Designing a nanobody against a DUF6916 domain-containing protein

The surface this nanobody covers is a set of beta strands edged by loops, on a DUF6916 domain-containing protein from a Pseudomonadota bacterium. Isoleucine and threonine residues lie along the strands, while the loops carry glutamates, lysines, histidines and a proline.

Target sequence: MIDQLQKNSFEPHLHTIFTIHPEGVEEPVEVTLVEVVGSESKAMTQFSALFKAAAGVFLPQGTYRIGHKQMGKHDLFLVPVVDTEGGADPLYQAAFSRLNNTNDKK

Starting binder sequence: DVQLVESGGGVVQPGGSLRLSCVASGYTDSIYYAGWYRQAPGKEREKVAHINEKGSTNYADSAKGRFTISRDESKNTVYLQMNSLRPEDTAAYYCRALFDRDYYFYWGQGTLVTVSS

Here is the predicted structure of the unmutated complex.
């Protein structure tokens, strides 16, 4: 539970730079966390983090080692998504959905 | 705290040589990726060379055949050997490194290289 990423693990780092080095790519790339949306309840955690890359960057869907100065290294499953605001920069979503372990009393 | 400190810059005549060093300090285990960049007055910063985690090197066209990037894993140090220097190589030279610990890029403060006749 302490090692699980939460919505509030990401929220303090909105608009900061994360680093990805895809296998077979010569130079590591930088992406920016631009959105964190979703909710947590006693029963369920459901949220997503959205990353923006520079034009010309393409990451196929998959699991990537991602780094951040405060958050450290994590493996995230990233899915390319369409920018509904019409921007040209590529967007990538990491989605988190899990049932929470609850100690029900009362 | 990770810090990058460049040294080895100076004034040299055309055709001369300089060796730049970039020393990393702080709690780091190893350099994952490093590069040298430069910025001449009034120009954008540009990559000169990089060395990746497997020791493979890459050079800008302007540096090929004249410059050599290397690193010493035991000292967390990256080098740029610059030979056959030209006046257009005059710039501030910056080290950039990414460490395996945090996957975060750090920049050095820069060292000045002046090539004048």
């Amino acid at each position: 539970m302490i090692d699980q990423l939460q919505k509030n693990s990401f929220e303090p780092h909105l608009h900061t730079i994360f680093t990805i080095h895809p296998e077979g790519v010569e130079e590591p790339v930088e992406v920016t966390l631009v959105e964190v949306v979703g909710s947590e309840s006693k029963a369920m955690t459901q949220f997503s983090a959205l990353f923006k890359a520079a034009a010309g960057v393409f990451l196929p869907q998959g699991t990537y080692r991602i780094g951040h100065k405060q958050m450290g290294k994590h493996d995230l499953f990233l899915v390319p998504v369409v920018d509904t605001e019409g921007g040209a920069d590529p967007l990538y979503q990491a989605a988190f959905s899990r049932l929470n372990n609850t100690n029900d009393k009362k | 705290d990770v810090q990058l400190v460049e040294s080895g810059g100076g004034v040299v005549q055309p055709g001369g040589s300089l060796r730049l060093s970039c020393v990393a300090s702080g709690y780091t285990d190893s350099i994952y990726y490093a590069g040298w960049y430069r910025q001449a007055p009034g120009k954008e910063r540009e990559k000169v060379a990089h060395i990746n985690e497997k020791g493979s090197t890459n050079y800008a066209d302007s540096a090929k055949g004249r410059f050599t990037i290397s690193r010493d894993e035991s000292k967390n140090t990256v080098y740029l050997q610059m030979n056959s220097l030209r006046p257009e190589d005059t710039a501030a030279y910056y080290c950039r490194a990414l460490f395996d610990r945090d996957y975060y890029f750090y920049w050095g403060q820069g060292t000045l290289v002046t090539v004048s006749s």

All structures and outcomes here are model predictions, untested by experiment. Residues are numbered sequentially along each chain, without an antibody numbering scheme.

At the start, the binder's third complementarity-determining loop, CDR3, meets the target's strands at Thr19, Glu30, Arg65, Gly67 and Lys73. CDR1, CDR2 and two framework residues face the target's loop residues His21, Glu26, Glu27 and Pro28. Each trial edits the parent sequence, meaning the best design so far, and is compared with it.

1. With tyrosine in place of Asp100 and leucine in place of Tyr103, both in CDR3, the binder is predicted to bind more loosely. Asp100 forms a salt bridge with target Lys73, and Tyr103 rests against target His21, Arg65, Gly67 and Lys73. The variant cannot be placed reliably on the target, so its contacts are unknown. Losing either the charge or the flat ring could be responsible, and neither edit is kept.

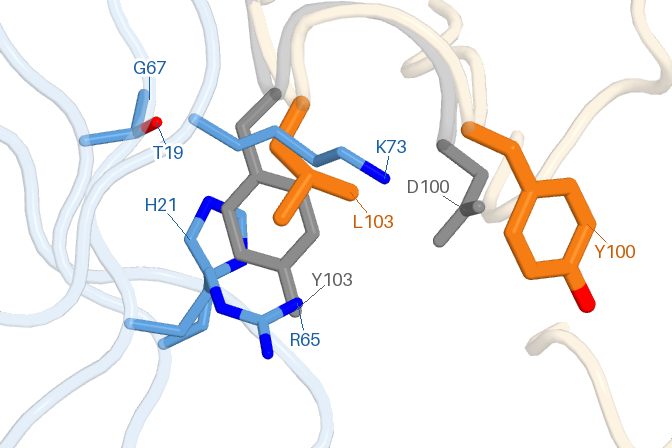
Tyrosine in place of Asp100 and leucine in place of Tyr103 near target His21, Arg65 and Lys73, with old side chains gray, new ones orange and target residues blue. Each close-up shows one of several predicted models, with close polar atoms joined by dashes; the text counts only contacts that most of the models share.

2. Glycine in place of Asn58, tyrosine in place of Arg96, histidine in place of Tyr104 and tryptophan in place of Phe105 are together computed to be unfavorable. Asn58 in CDR2 only grazes target Glu26. In CDR3, Arg96 pairs with target Glu27 and Glu30, Tyr104 leans on target Lys69, and Phe105 covers target Thr19, Pro28 and Glu30. No dependable complex emerges to show which change matters, and all four are dropped.

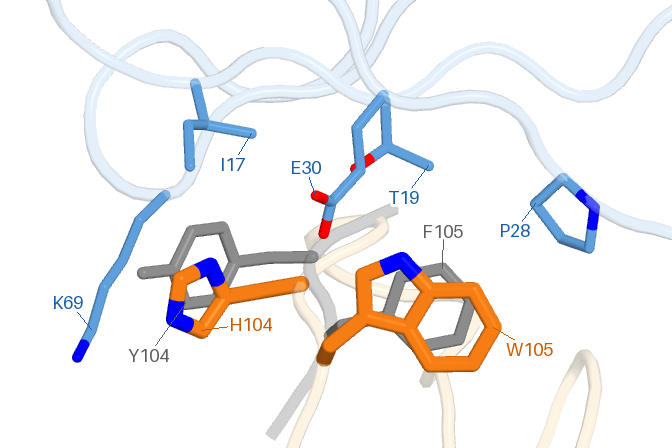
Histidine in place of Tyr104 and tryptophan in place of Phe105, near target Thr19, Pro28 and Lys69.

3. The variant with tyrosine in place of Asp102 and histidine in place of Phe105 is a weaker predicted binder than the parent sequence. Asp102 shares a backbone hydrogen bond with target His68, which a new side chain could in principle preserve. Histidine is more polar than phenylalanine and may suit target Thr19 and Pro28 less well, but the new contacts are uncertain. Both CDR3 edits are discarded.

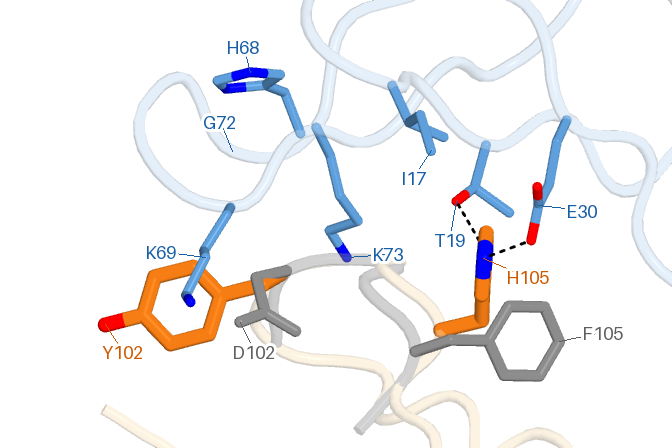
Tyrosine in place of Asp102 and histidine in place of Phe105, near target Thr19, Glu30 and His68.

4. With proline in place of Asp100, the binder is expected to hold the target more loosely. Asp100 engages target Lys73 through both a salt bridge and a backbone hydrogen bond. Proline has no charge or amide hydrogen and restricts the backbone, so it may disturb this pairing or the shape of CDR3. Its contacts are unresolved, and Asp100 stays.

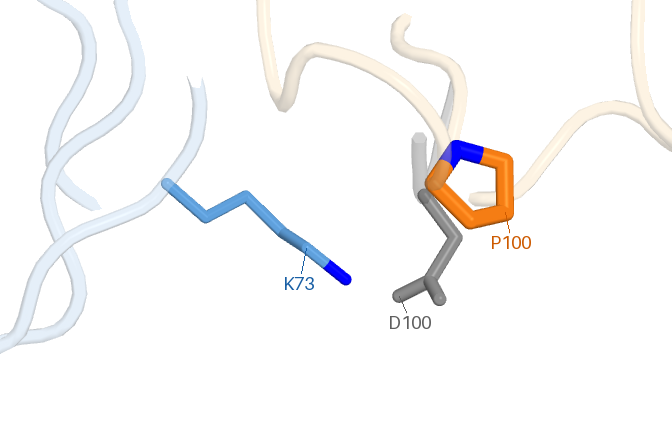
Proline in place of Asp100, beside target Lys73.

5. Threonine in place of Tyr32 in CDR1, with glutamine in place of Glu53 in CDR2, is modelled as unfavorable. Tyr32 lies against target His21 and hydrogen-bonds to it, whereas Glu53 hardly reaches it. Short, branched threonine may fit poorly here, though without a trustworthy structure neither edit can be singled out. The parent sequence stands.

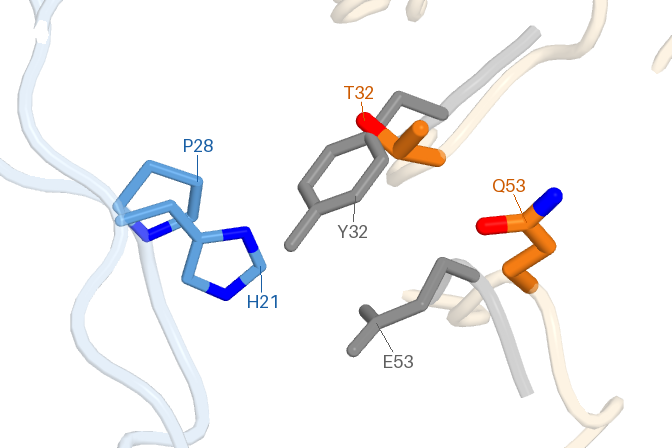
Threonine in place of Tyr32 and glutamine in place of Glu53, near target His21 and Pro28.

6. The variant with glutamine in place of Tyr32 is about equal to the parent sequence in predicted binding. Gln32 loses the hydrogen bond and only brushes target His21, and binder Tyr103 loses contact with target Gly67. The tyrosine's hydrogen bond therefore seems dispensable: a visible contact need not contribute much. With no gain, Tyr32 is retained.

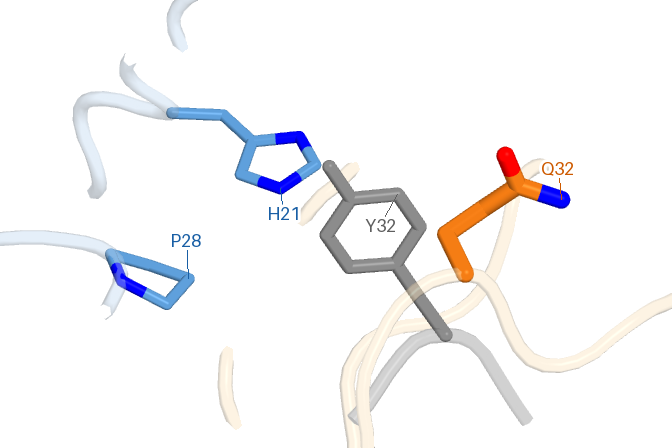
Glutamine in place of Tyr32, near target His21 and Pro28.

7. With phenylalanine in place of Tyr103, the binder is predicted to bind more tightly. The ring keeps its contacts with target His21, Arg65, Gly67 and Lys73 and adds packing against Thr19, Ile20 and Ile66, although the backbone hydrogen bond to Thr19 is absent in this model. Burying a hydroxyl without a partner is costly, so removing it plausibly lets the ring settle against the strands. Phe103 is carried forward.

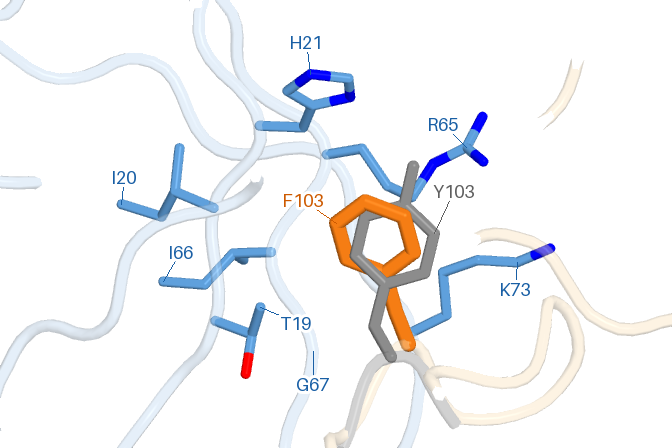
Phenylalanine in place of Tyr103, among target Thr19, Ile20, His21, Ile66 and Gly67.

8. Glycine in place of Tyr104, with tryptophan in place of Phe105, is computed to be favorable. Gly104 gives up most of the packing against target His68 and Lys69. Trp105 lies on target Pro28 and Glu30, hydrogen-bonds to Thr19 and makes a backbone hydrogen bond to Lys69. Binder Asp102 and Tyr106 also meet that lysine and binder Ser56 bonds to target Glu26, while Phe103 loses target Ile20 and Arg65. Tryptophan's larger ring and hydrogen-bond donor may help, as may glycine's flexibility. Both edits enter the parent sequence.

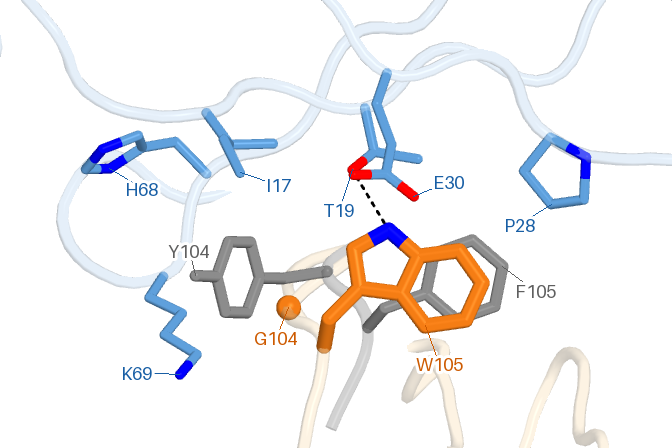
Glycine in place of Tyr104 and tryptophan in place of Phe105, near target Thr19, Pro28, Glu30 and Lys69.

9. The variant with phenylalanine in place of Tyr32 and histidine in place of Tyr106 is a far weaker predicted binder than the parent sequence. Phenylalanine cannot make the side-chain hydrogen bond to target His21, but losing that bond is tolerated in trial 6. The cause might instead involve CDR3's Tyr106, which rests on target Lys69, or the combination. No reliable structure settles this, and both edits are dropped.

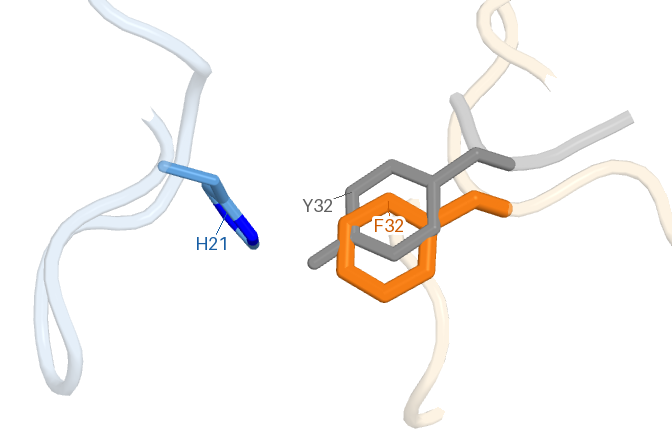
Phenylalanine in place of Tyr32, beside target His21.

10. With isoleucine in place of Thr28, isoleucine in place of Phe99, alanine in place of Arg101 and phenylalanine in place of Gly104, the binder is expected to bind more tightly. Binder positions 28 (CDR1) and 99 (CDR3) make no persistent target contact before or after, and 101 only skims target Lys73. Phe104 spreads over target Ile17, His68 and Lys69, where glycine offers almost nothing. That added surface is the likeliest explanation, though it is not isolated and other contacts shift, including the loss of binder Ser56's bond to target Glu26. All four edits are kept.

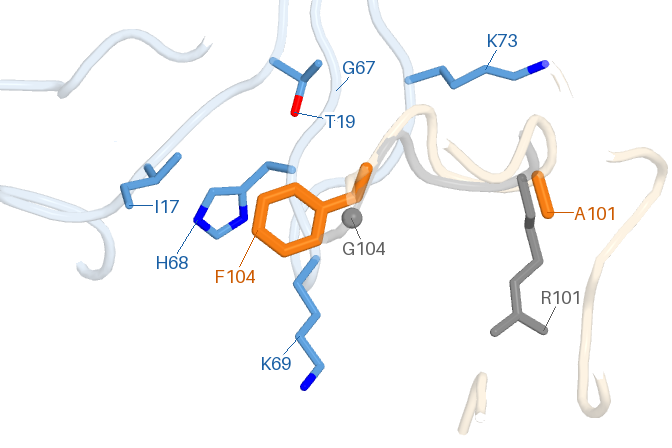
Phenylalanine in place of Gly104 and alanine in place of Arg101, near target Ile17, His68, Lys69 and Lys73.

11. Tryptophan in place of both Tyr32 and Tyr33, glutamate in place of Asp100 and asparagine in place of Tyr106 are together modelled as strongly unfavorable. Trp32 still bonds to target His21 but no longer lies against it or Pro28. Trp33 trades a hydrogen bond to target Glu27 for one to the backbone of Glu26. Glu100 loses the salt bridge to target Lys73 despite keeping the charge, suggesting that length matters. Binder His50, Asn52 and Arg96 also lose polar contacts with target Glu26 or Glu27, and a new bond from Asn106 to target Lys69 apparently cannot compensate. The edits are discarded.

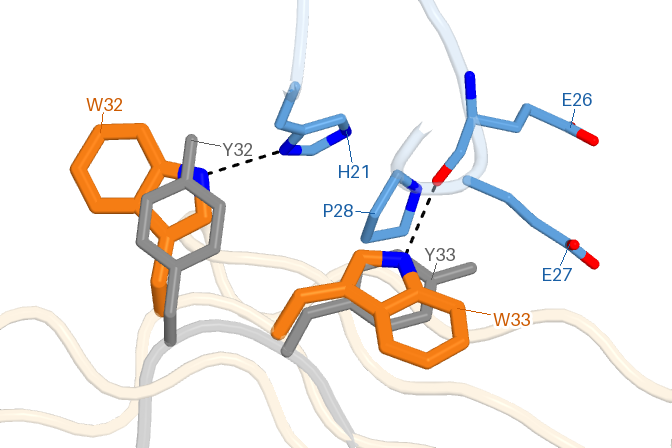
Tryptophan in place of Tyr32 and of Tyr33, near target His21, Glu26, Glu27 and Pro28.

12. The variant with methionine in place of both Asn52 and Arg96 is a stronger predicted binder than the parent sequence. In CDR2, position 52 exchanges a hydrogen bond to target Glu26 for packing against His21. Position 96 gives up salt bridges to target Glu27 and Glu30 and settles on Pro28. The framework now serves the acidic loop: Tyr37 bonds to target Glu27, and Lys47 moves its salt bridge from target Glu27 to Glu26. Polar groups pay to shed water on binding, so flexible nonpolar side chains may be the better bargain here. Both methionines are carried forward.

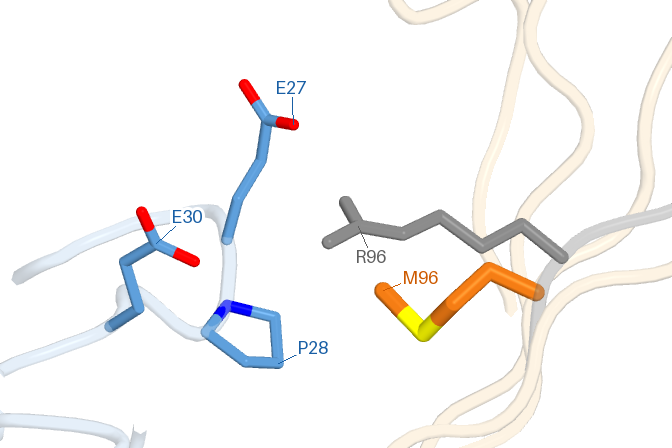
Methionine in place of Arg96, near target Glu27, Pro28 and Glu30.

13. With aspartate in place of Tyr33 and tyrosine in place of Leu98, the binder is predicted to bind far more loosely. Tyr33 in CDR1 and Leu98 in CDR3 both touch target Pro28, and Tyr33 also lies along target Glu27. Aspartate could repel that glutamate and tyrosine could crowd the proline, but the variant's placement is too uncertain to tell. Neither edit is kept.

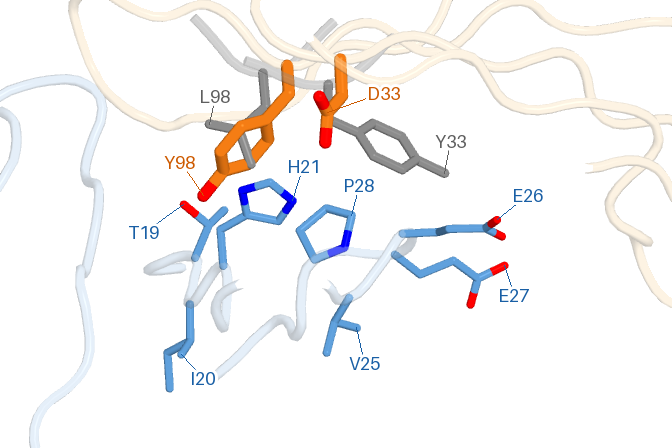
Aspartate in place of Tyr33 and tyrosine in place of Leu98, near target His21, Glu27 and Pro28.

14. Phenylalanine in place of Asp100, with isoleucine in place of Phe103, is computed to be strongly unfavorable. As in trial 1, the edits remove both the charge facing target Lys73 and the ring lying on the strands. Branched isoleucine probably cannot reproduce that flat contact, though no credible complex is available to check. The parent sequence is unchanged.

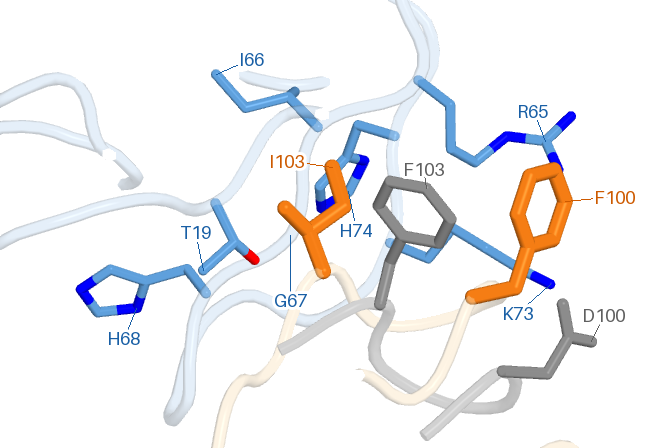
Phenylalanine in place of Asp100 and isoleucine in place of Phe103, overlaid on the parent sequence's pose near target Thr19, Gly67 and Lys73.

15. The variant with leucine in place of Met96, tyrosine in place of Phe104, histidine in place of Trp105 and glutamine in place of Tyr106 is a far weaker predicted binder. In the parent sequence, Phe104 and Trp105 together cover target Ile17, Thr19, Pro28, Val29, Glu30, His68 and Lys69. Met96 also meets target Pro28, while Tyr106 scarcely reaches target Lys69. A more polar CDR3 may cover this patch poorly, but the new contacts are unknown. All four edits are dropped.

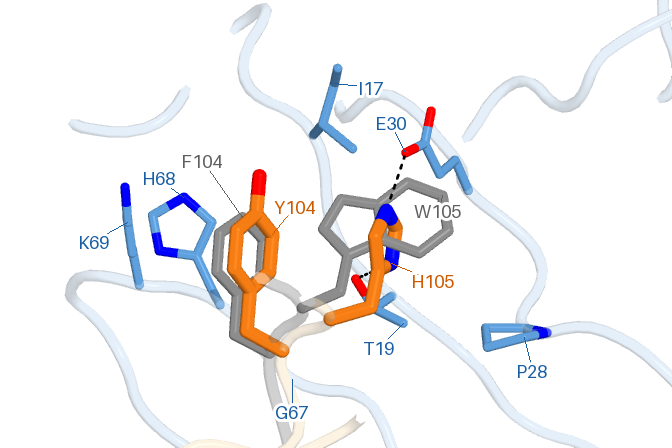
Tyrosine in place of Phe104 and histidine in place of Trp105, near target Ile17, Thr19, Pro28 and Lys69.

16. With arginine in place of Tyr33, the binder is expected to bind far more loosely. A positive charge might seem suited to the acidic loop, yet the variant finds no well-defined position on the target. The tyrosine ring's fit against target Glu27 and Pro28 probably matters more than charge matching, and Tyr33 stays.

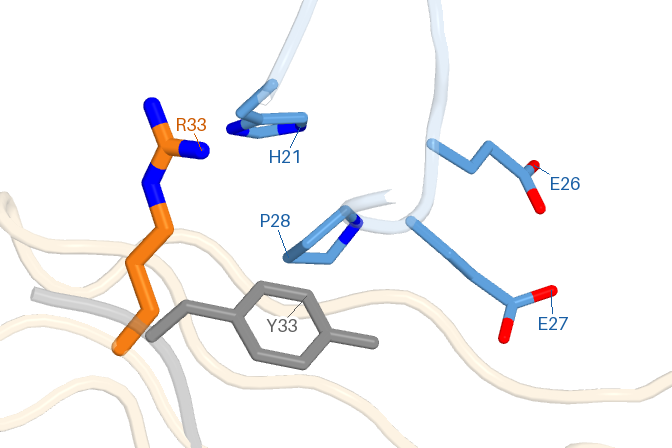
Arginine in place of Tyr33, overlaid on the parent sequence's pose near target Glu26, Glu27 and Pro28.

The best design overall comes from trial 12 and includes the edits retained from trials 7, 8 and 10. Its interface is modelled with confidence, and its predicted binding is far better than the starting design's.

Final binder sequence: DVQLVESGGGVVQPGGSLRLSCVASGYIDSIYYAGWYRQAPGKEREKVAHIMEKGSTNYADSAKGRFTISRDESKNTVYLQMNSLRPEDTAAYYCMALIDADFFWYWGQGTLVTVSS

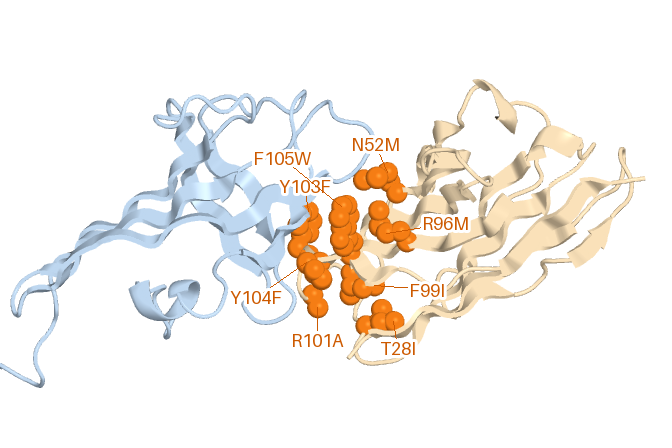
The final complex, with the target pale blue, the binder pale orange and side chains that differ from the start as orange spheres.

Against this target, the predictions favor an aromatic CDR3 lying across the strands. Binder position 103 does best with phenylalanine, the only gain traced to a single edit, against target Ile20, His21, Arg65 to Gly67 and Lys73. Phe104 and Trp105, each introduced alongside other edits, extend the cover over target Ile17, Thr19 and their neighbours. Aspartate is favored at binder position 100, opposite target Lys73.

Around target Pro28, the models favor packing from binder Tyr33, Met96 and Leu98, with Met52 and Tyr32 against target His21, although glutamine is tolerated at 32. Framework Tyr37 and Lys47 supply polar partners for target Glu27 and Glu26. The clearest edits to avoid are proline at binder position 100 and arginine at 33. Combined edits also argue, less directly, against other replacements at those two positions, aliphatic side chains at 103 and histidine at 105.